# Editing a minibinder against locust cuticle protein 8

The starting design is a 93-residue minibinder directed at the chitin-binding type R&R domain of cuticle protein 8 from *Locusta migratoria*. All structures and changes in binding described here are computed, and none is measured.

Target sequence: YPKYEFNYGVHDAHTGDIKQQSEARDGDVVKGSYSLVEPDGSTRTVEYQADDHNGFNAVVHRTPGTHPVAV

Starting design: SLESLEVNIRASNGEANIVMSVSKNEYKLLKKFANFFKKLAKSGKKPSEIIKELREELKKLGGKSEALKIFARHIIEFLISIGDGAKLEVEIQ

Predicted complex (target, then binder):
Amino acid sequence: YPKYEFNYGVHDAHTGDIKQQSEARDGDVVKGSYSLVEPDGSTRTVEYQADDHNGFNAVVHRTPGTHPVAV
Amino acid sequence: SLESLEVNIRASNGEANIVMSVSKNEYKLLKKFANFFKKLAKSGKKPSEIIKELREELKKLGGKSEALKIFARHIIEFLISIGDGAKLEVEIQ
């Protein structure tokens, strides 16, 4: 029966990549989230869960950035 | 009962934490794979080179182990994400 937790984060000063992911599984139940900073400085966050009964479900959030990116 | 294996990976541009709770037999297998990964990181190999060697080792060890496949996938995904520019430190608990 799979049971795990996975977390990572990237902050790359050269590429500007800022992203993270957290995921946990207990048997058939998976819950997780990931986020990334888009080129315009906004953050996209996806929260997801899945199980055999309810299938896969996700909610997407966007948060404006604090530093507008020049066009 | 389940055995817990924790791996921490640090690079200049990112970090990862992986915790697996598995059977005693799977724990031995995962720990063997994790030690192989740590050895590659200590040798100074690039992430892209480490990925190649990890995929080969997975074939030798893995067979049908779902836990090992999951474990290897997460390590490889992180290594792809950080790219070849960083030296890695790997800790196993």
């Amino acid at each position: 029966y799979p049971k795990y937790e996975f977390n990572y984060g990237v902050h790359d000063a050269h590429t500007g990549d800022i992203k993270q992911q957290s995921e946990a599984r207990d048997g058939d139940v998976v819950k997780g989230s990931y986020s990334l900073v888009e080129p315009d400085g906004s953050t996209r966050t996806v929260e997801y869960q899945a199980d055999d009964h309810n299938g896969f479900n996700a909610v997407v959030h966007r948060t404006p950035g604090t530093h507008p990116v020049a066009v | 009962s389940l055995e817990s294996l924790e791996v921490n990976i640090r690079a200049s541009n990112g970090e990862a934490n992986i915790v697996m709770s598995v059977s005693k037999n799977e724990y031995k297998l995962l720990k063997k794979f994790a030690n192989f990964f740590k050895k590659l990181a200590k040798s100074g190999k690039k992430p892209s080179e480490i990925i190649k060697e990890l995929r080969e080792e997975l074939k030798k060890l893995g067979g049908k182990s779902e836990a090992l496949k999951i474990f290897a996938r997460h390590i490889i995904e992180f290594l792809i994400s950080i790219g070849d520019g960083a030296k890695l430190e790997v800790e196993i608990q």

The binder lays its second strand alongside a target strand. Binder Glu15, Asn17, Val19 and Ser21 form backbone hydrogen bonds with target Gly9, Asn7, Glu5 and Lys3, respectively, and binder Asn13, in the preceding loop, extends the pairing to target His11.

Binder Ala16, Ile18 and Met20 rest against target Tyr8, Phe6 and Tyr4, respectively. The binder's third helix meets the same aromatic row through Ile70, His74 and Phe78. Each design below is made from the incumbent, the best design so far, and compared with it.

## 1. Ser21→Leu and Asn25→Lys

Binder Ser21 pairs with the backbone of target Lys3 and lies against that residue, while binder Asn25, in the first helix, has no lasting target contact. Predicted affinity is about the same, so neither edit is kept.

Leu21 repeats the serine's contacts, and Lys25 finds no steady partner. Strand pairing uses main-chain atoms, which may explain the tolerance at position 21.

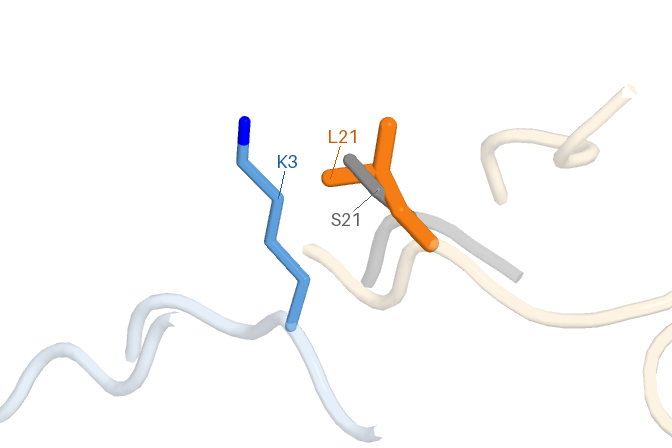
Ser21→Leu beside target Lys3, with the old side chain gray, the new one orange and target residues blue, as in all the close-ups. Each close-up shows one of several predicted models, with close polar atoms joined by dashes; a bond that most other predictions lack is treated as absent in the text.

## 2. Glu15→Leu

On the pairing strand, binder Glu15 makes a backbone hydrogen bond with target Gly9. The design scores level with the incumbent, which stays.

Leu15 preserves that bond, suggesting that the acidic side chain matters little. Elsewhere, binder Leu2 meets target Lys3 and binder Glu66 forms a salt bridge with target Arg25, without evident benefit.

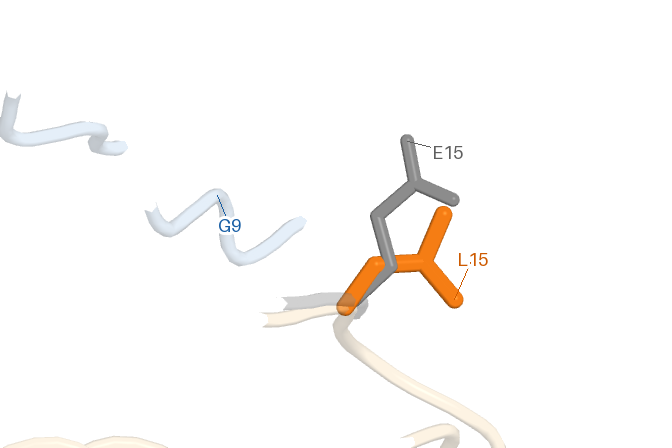
Glu15→Leu with target Gly9.

## 3. Phe78→Trp

Binder Phe78 reaches from the third helix to target Tyr8. The edit is predicted to impair binding and is dropped.

No reliable placement of the binder emerges, so the new contacts are unknown. The larger indole ring may not fit the space available between the helix and the paired strands.

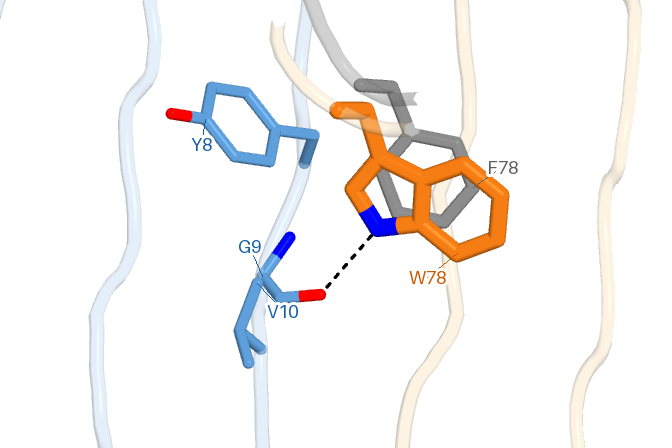
Phe78→Trp with target Tyr8, Gly9 and Val10.

## 4. Val19→Thr and Lys39→Glu

Binder Val19 pairs with target Glu5, and binder Lys39, in the first helix, makes no consistent contact. Predicted binding is essentially unchanged, and the incumbent stands.

Thr19 retains the backbone bond, plausibly because threonine, like valine, is β-branched and suits a strand. Glu39 stays out of the interface. Binder Glu66 gains a salt bridge with target Arg25 and binder Ile70 reaches target Pro2, while binder Ser21 loses its packing against target Lys3.

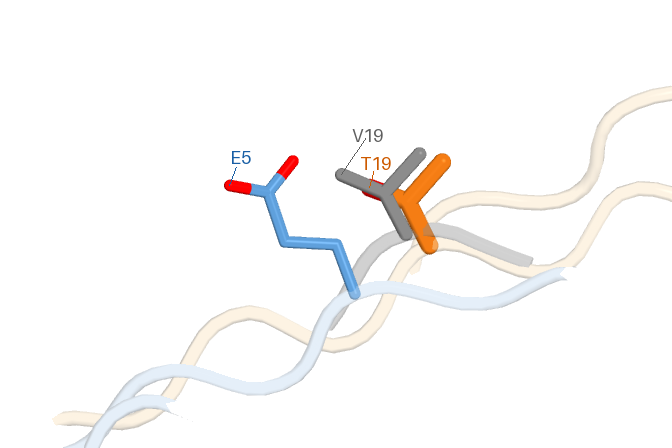
Val19→Thr with target Glu5.

## 5. Ala16→Leu and Arg73→Leu

Binder Ala16 sits on the strand against target Tyr8, while binder Arg73, on the third helix, only grazes target Tyr4. This design is a poorer predicted binder, and both edits are discarded.

The modelled complex is too uncertain to interpret. Leucine may crowd a site that suits alanine's methyl group, but the loss of the arginine could also be responsible.

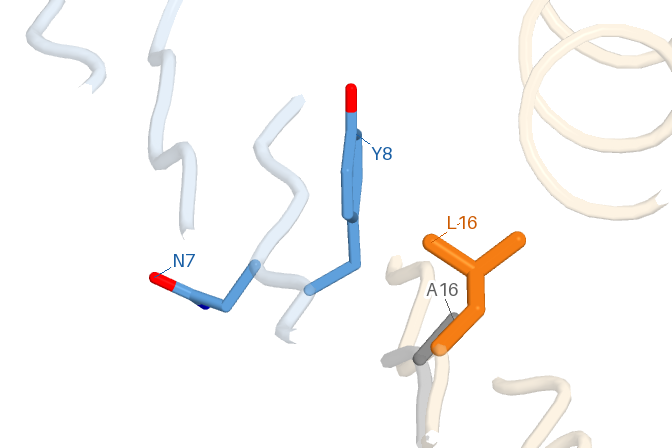
Ala16→Leu with target Asn7 and Tyr8.

## 6. Ser21→Leu and His74→Leu

The edit opposite target Lys3 returns, joined by one at binder His74, which lies against target Tyr4 and Phe6 from the third helix. Together they are predicted to improve binding, and this design becomes the incumbent.

Both leucines keep their predecessors' contacts, and binder Ile70 adds target Pro2. A nonpolar side chain probably suits the two aromatic rings better than a polar imidazole. Leu21 brought no gain in design 1, which hints at position 74, although neither edit is tested alone.

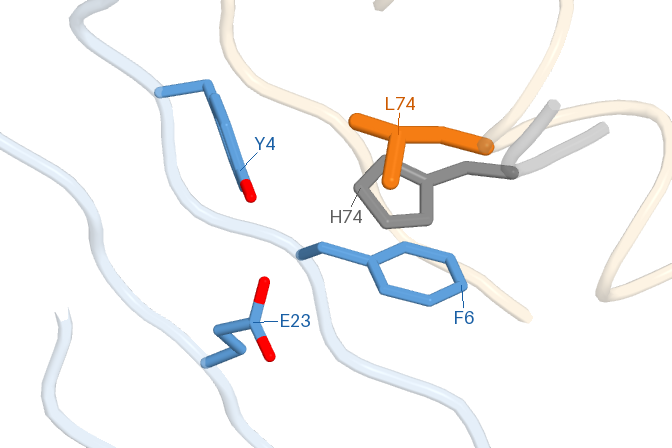
His74→Leu with target Tyr4, Phe6 and Glu23.

## 7. Leu74→Ile and Ile82→Gly

Binder Leu74 covers target Tyr4 and Phe6. Farther along the helix, Ile82 brushes target Val10 and Asp12. The pair makes no appreciable difference to predicted affinity and is not carried forward.

Ile74 contacts target Phe6 and Tyr8, while Gly82 only skims target Asp12 and Thr15. Binder Glu66 gains contacts with target Tyr4 and Arg25, and binder Ile70 trades target Pro2 for Phe6. Binder Phe78 leaves target Tyr8, and binder Asn13 loses its hydrogen bond to target Asp12. These gains and losses may roughly cancel.

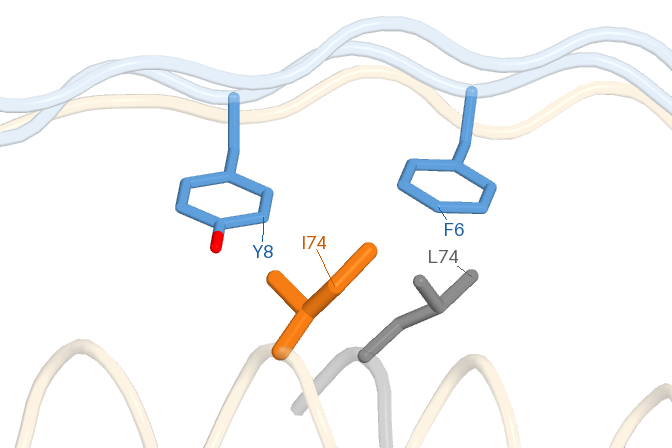
Leu74→Ile with target Phe6 and Tyr8, the old binder overlaid on the new pose.

## 8. Glu15→Ile

Binder Glu15 still meets target Gly9 through the backbone. With isoleucine here, the design scores about even with the incumbent, and glutamate stays.

The backbone bond persists and no contact is added. Glutamate, leucine and isoleucine all fare alike, so this position seems to contribute mainly through its main chain.

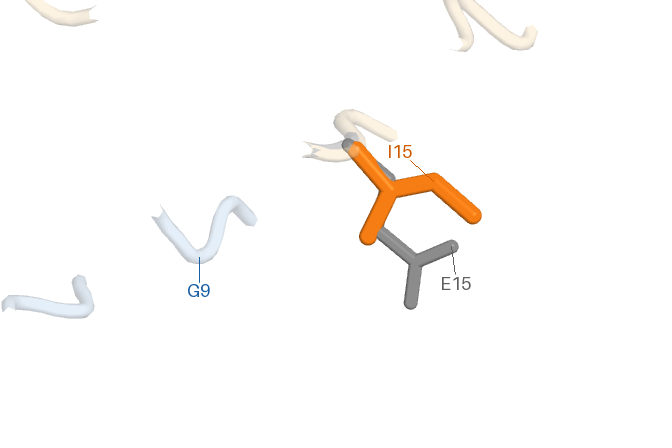
Glu15→Ile with target Gly9.

## 9. Met20→Phe

Binder Met20 extends from the pairing strand onto target Tyr4. The result is probably a poorer predicted binder, and methionine is retained.

Phe20 still touches that tyrosine, but binder Ala16 loses target Tyr8, and binder Ile70 exchanges target Pro2 for Arg25. A rigid ring may settle less easily than flexible methionine, disturbing the fit along the strand.

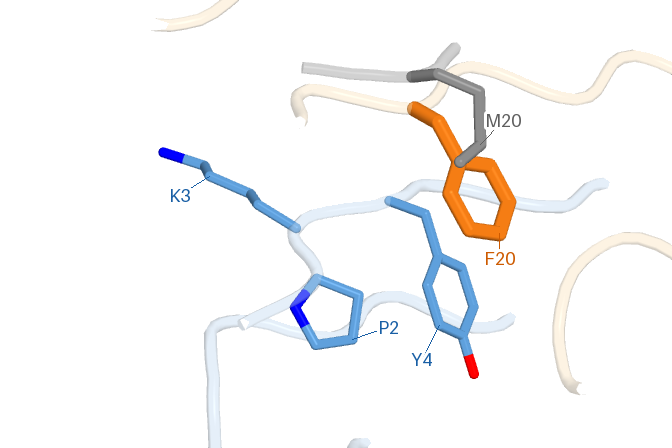
Met20→Phe with target Pro2, Lys3 and Tyr4.

## 10. Val22→Ala and Glu77→Arg

Binder Val22, on the second strand, has no stable target contact, and binder Glu77, on the third helix, sits at the fringe of target Phe6. Predicted affinity is higher, and both edits enter the incumbent.

Arg77 lies against target Phe6 and forms a salt bridge with target Glu23, while Ala22 gains no contact. Arginine offers a long stem for the ring and a positive tip for the carboxylate, which glutamate might have repelled. That is a plausible explanation, though an indirect effect of Ala22 cannot be excluded.

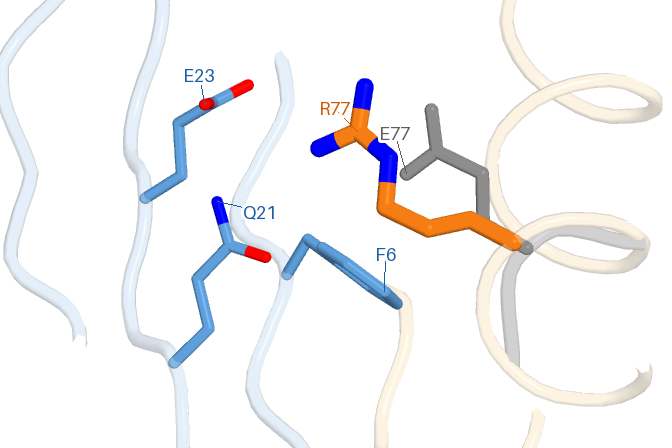
Glu77→Arg with target Phe6, Gln21 and Glu23.

## 11. Ser81→Ala

Binder Ser81, on the third helix, contacts target Tyr8. The alanine design scores above the incumbent and replaces it.

Ala81 keeps the tyrosine contact and adds a backbone hydrogen bond to target Lys19, while binder Arg77 gains a hydrogen bond to target Gln21. Alanine favors helices and has no hydroxyl to bury, so it may let the helix seat more closely.

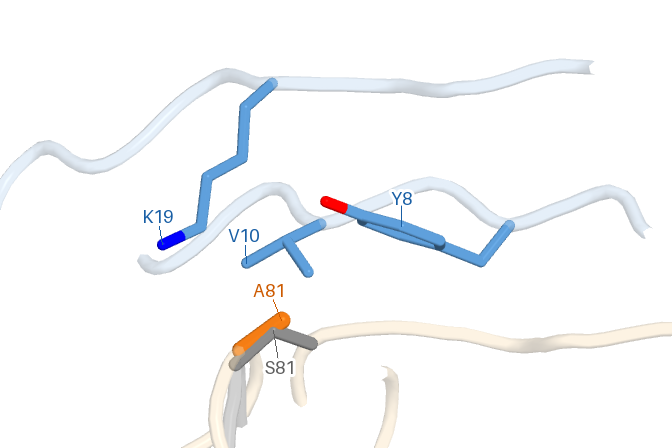
Ser81→Ala with target Tyr8, Val10 and Lys19.

## 12. Ile18→Phe

Binder Ile18, midway along the pairing strand, rests on target Phe6. Predicted affinity is lower with phenylalanine, so isoleucine remains.

Phe18 touches the same ring, and binder Ile82 gains target Val10. However, binder Arg77 loses its bond to target Gln21, and binder Arg73 comes near the similarly charged target Arg25. The added bulk probably nudges the helix into a less favorable position.

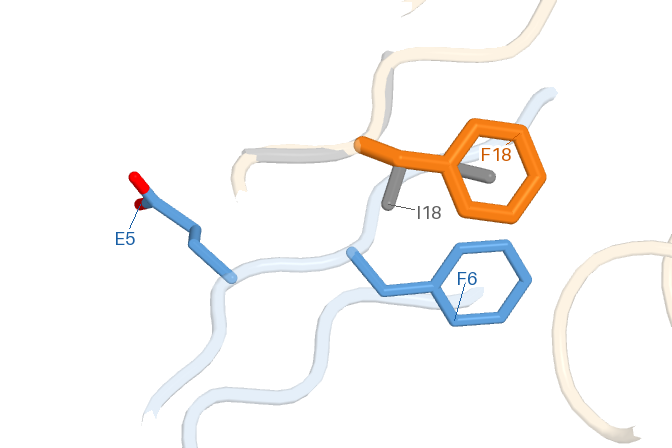
Ile18→Phe with target Glu5 and Phe6.

## 13. Asn13→Gln

From its loop, binder Asn13 pairs with the backbone of target His11 and both touches and hydrogen-bonds to target Asp12. Lengthening the side chain is predicted to improve binding, and Gln13 joins the incumbent.

Glutamine keeps the pairing and packing but lacks the hydrogen bond to target Asp12. Binder Ile82 now rests against target Val10. These contacts do not clearly explain the gain.

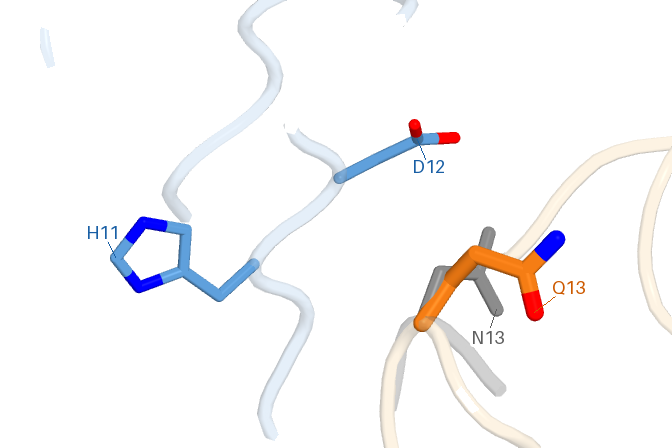
Asn13→Gln with target His11 and Asp12.

## 14. Ile82→Arg

Binder Ile82 makes a nonpolar contact between the third helix and target Val10. The arginine design scores below the incumbent and is set aside.

Arg82 exchanges that contact for a salt bridge with target Asp12, and binder Gln13 adds packing against target His11. Meanwhile, binder Arg77 loses its salt bridge with target Glu23, and binder Phe78 loses contact with target Phe6. Since glycine was tolerated here in design 7, alongside another edit, the cost may lie more in disturbing the helix's other contacts than in removing isoleucine.

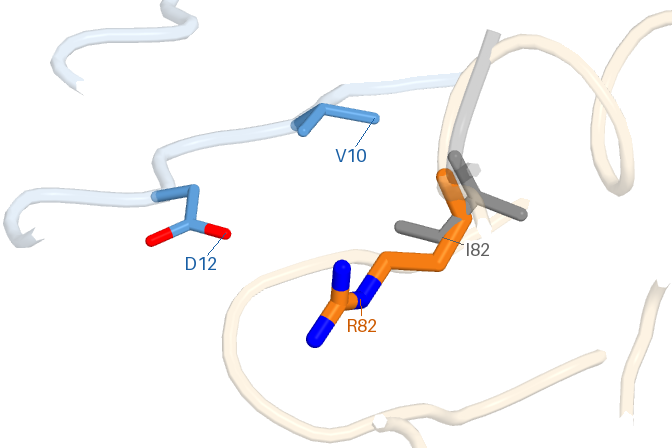
Ile82→Arg with target Val10 and Asp12.

## 15. Asn17→Ile and Ile18→Asn

Binder Asn17 pairs with the backbone of target Asn7, and its neighbor Ile18 lies against target Phe6. Swapping them gives a far poorer predicted binder, and the incumbent is unchanged.

The binder cannot be placed with confidence. Adjacent side chains on a strand point opposite ways, so the swap likely turns a polar amide toward the aromatic row and moves the hydrophobic group to the other face. The two edits' effects cannot be separated.

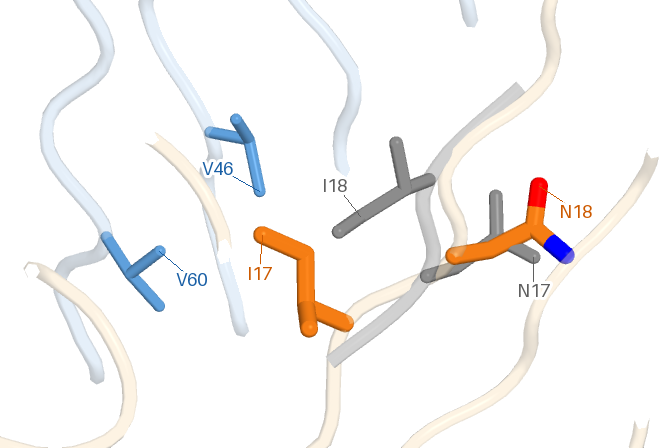
Asn17→Ile and Ile18→Asn with target Val46 and Val60, the old binder overlaid on the new pose.

## The best design and what the predictions favor

Design 13 is the best overall, carrying Asn13→Gln, Ser21→Leu, Val22→Ala, His74→Leu, Glu77→Arg and Ser81→Ala. It is a far better predicted binder than the starting design, and its interface is modelled with confidence.

Final design: SLESLEVNIRASQGEANIVMLASKNEYKLLKKFANFFKKLAKSGKKPSEIIKELREELKKLGGKSEALKIFARLIIRFLIAIGDGAKLEVEIQ

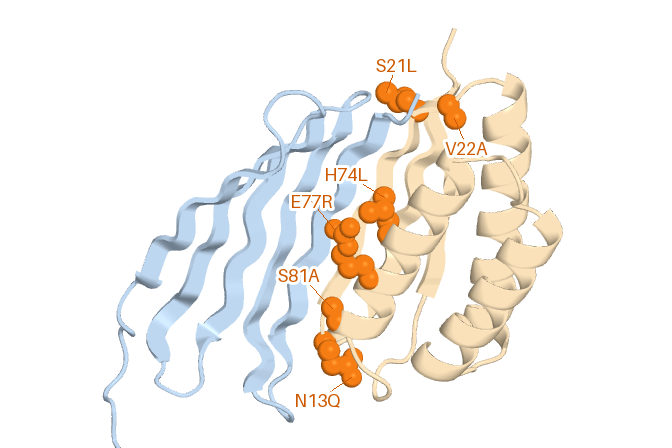
The whole final complex, with the target pale blue, the binder pale orange and side chains that differ from the start as orange spheres.

The predictions favor a binder that pairs its backbone with the target strand from Lys3 to His11, through binder positions 13, 15, 17, 19 and 21. The side chains tried at 15, 19 and 21 appear largely interchangeable, while glutamine is preferred to asparagine at 13.

They also favor a close-fitting, nonpolar cover for target Tyr4, Phe6 and Tyr8. The binder supplies this with Ala16, Ile18 and Met20 on the strand and Ile70, Leu74, Phe78 and Ala81 on the helix, and its Ile82 extends the cover to target Val10. At the edge, the favored designs carry arginine at binder position 77, which links target Phe6 to the polar target residues Gln21 and Glu23.

The predictions disfavor extra bulk against the aromatic row, as seen at binder positions 18 and 78, probably at 20 and possibly at 16. They also argue against reversing the polar and nonpolar pattern at 17 and 18, and against arginine at 82, where a new salt bridge comes at the expense of established contacts.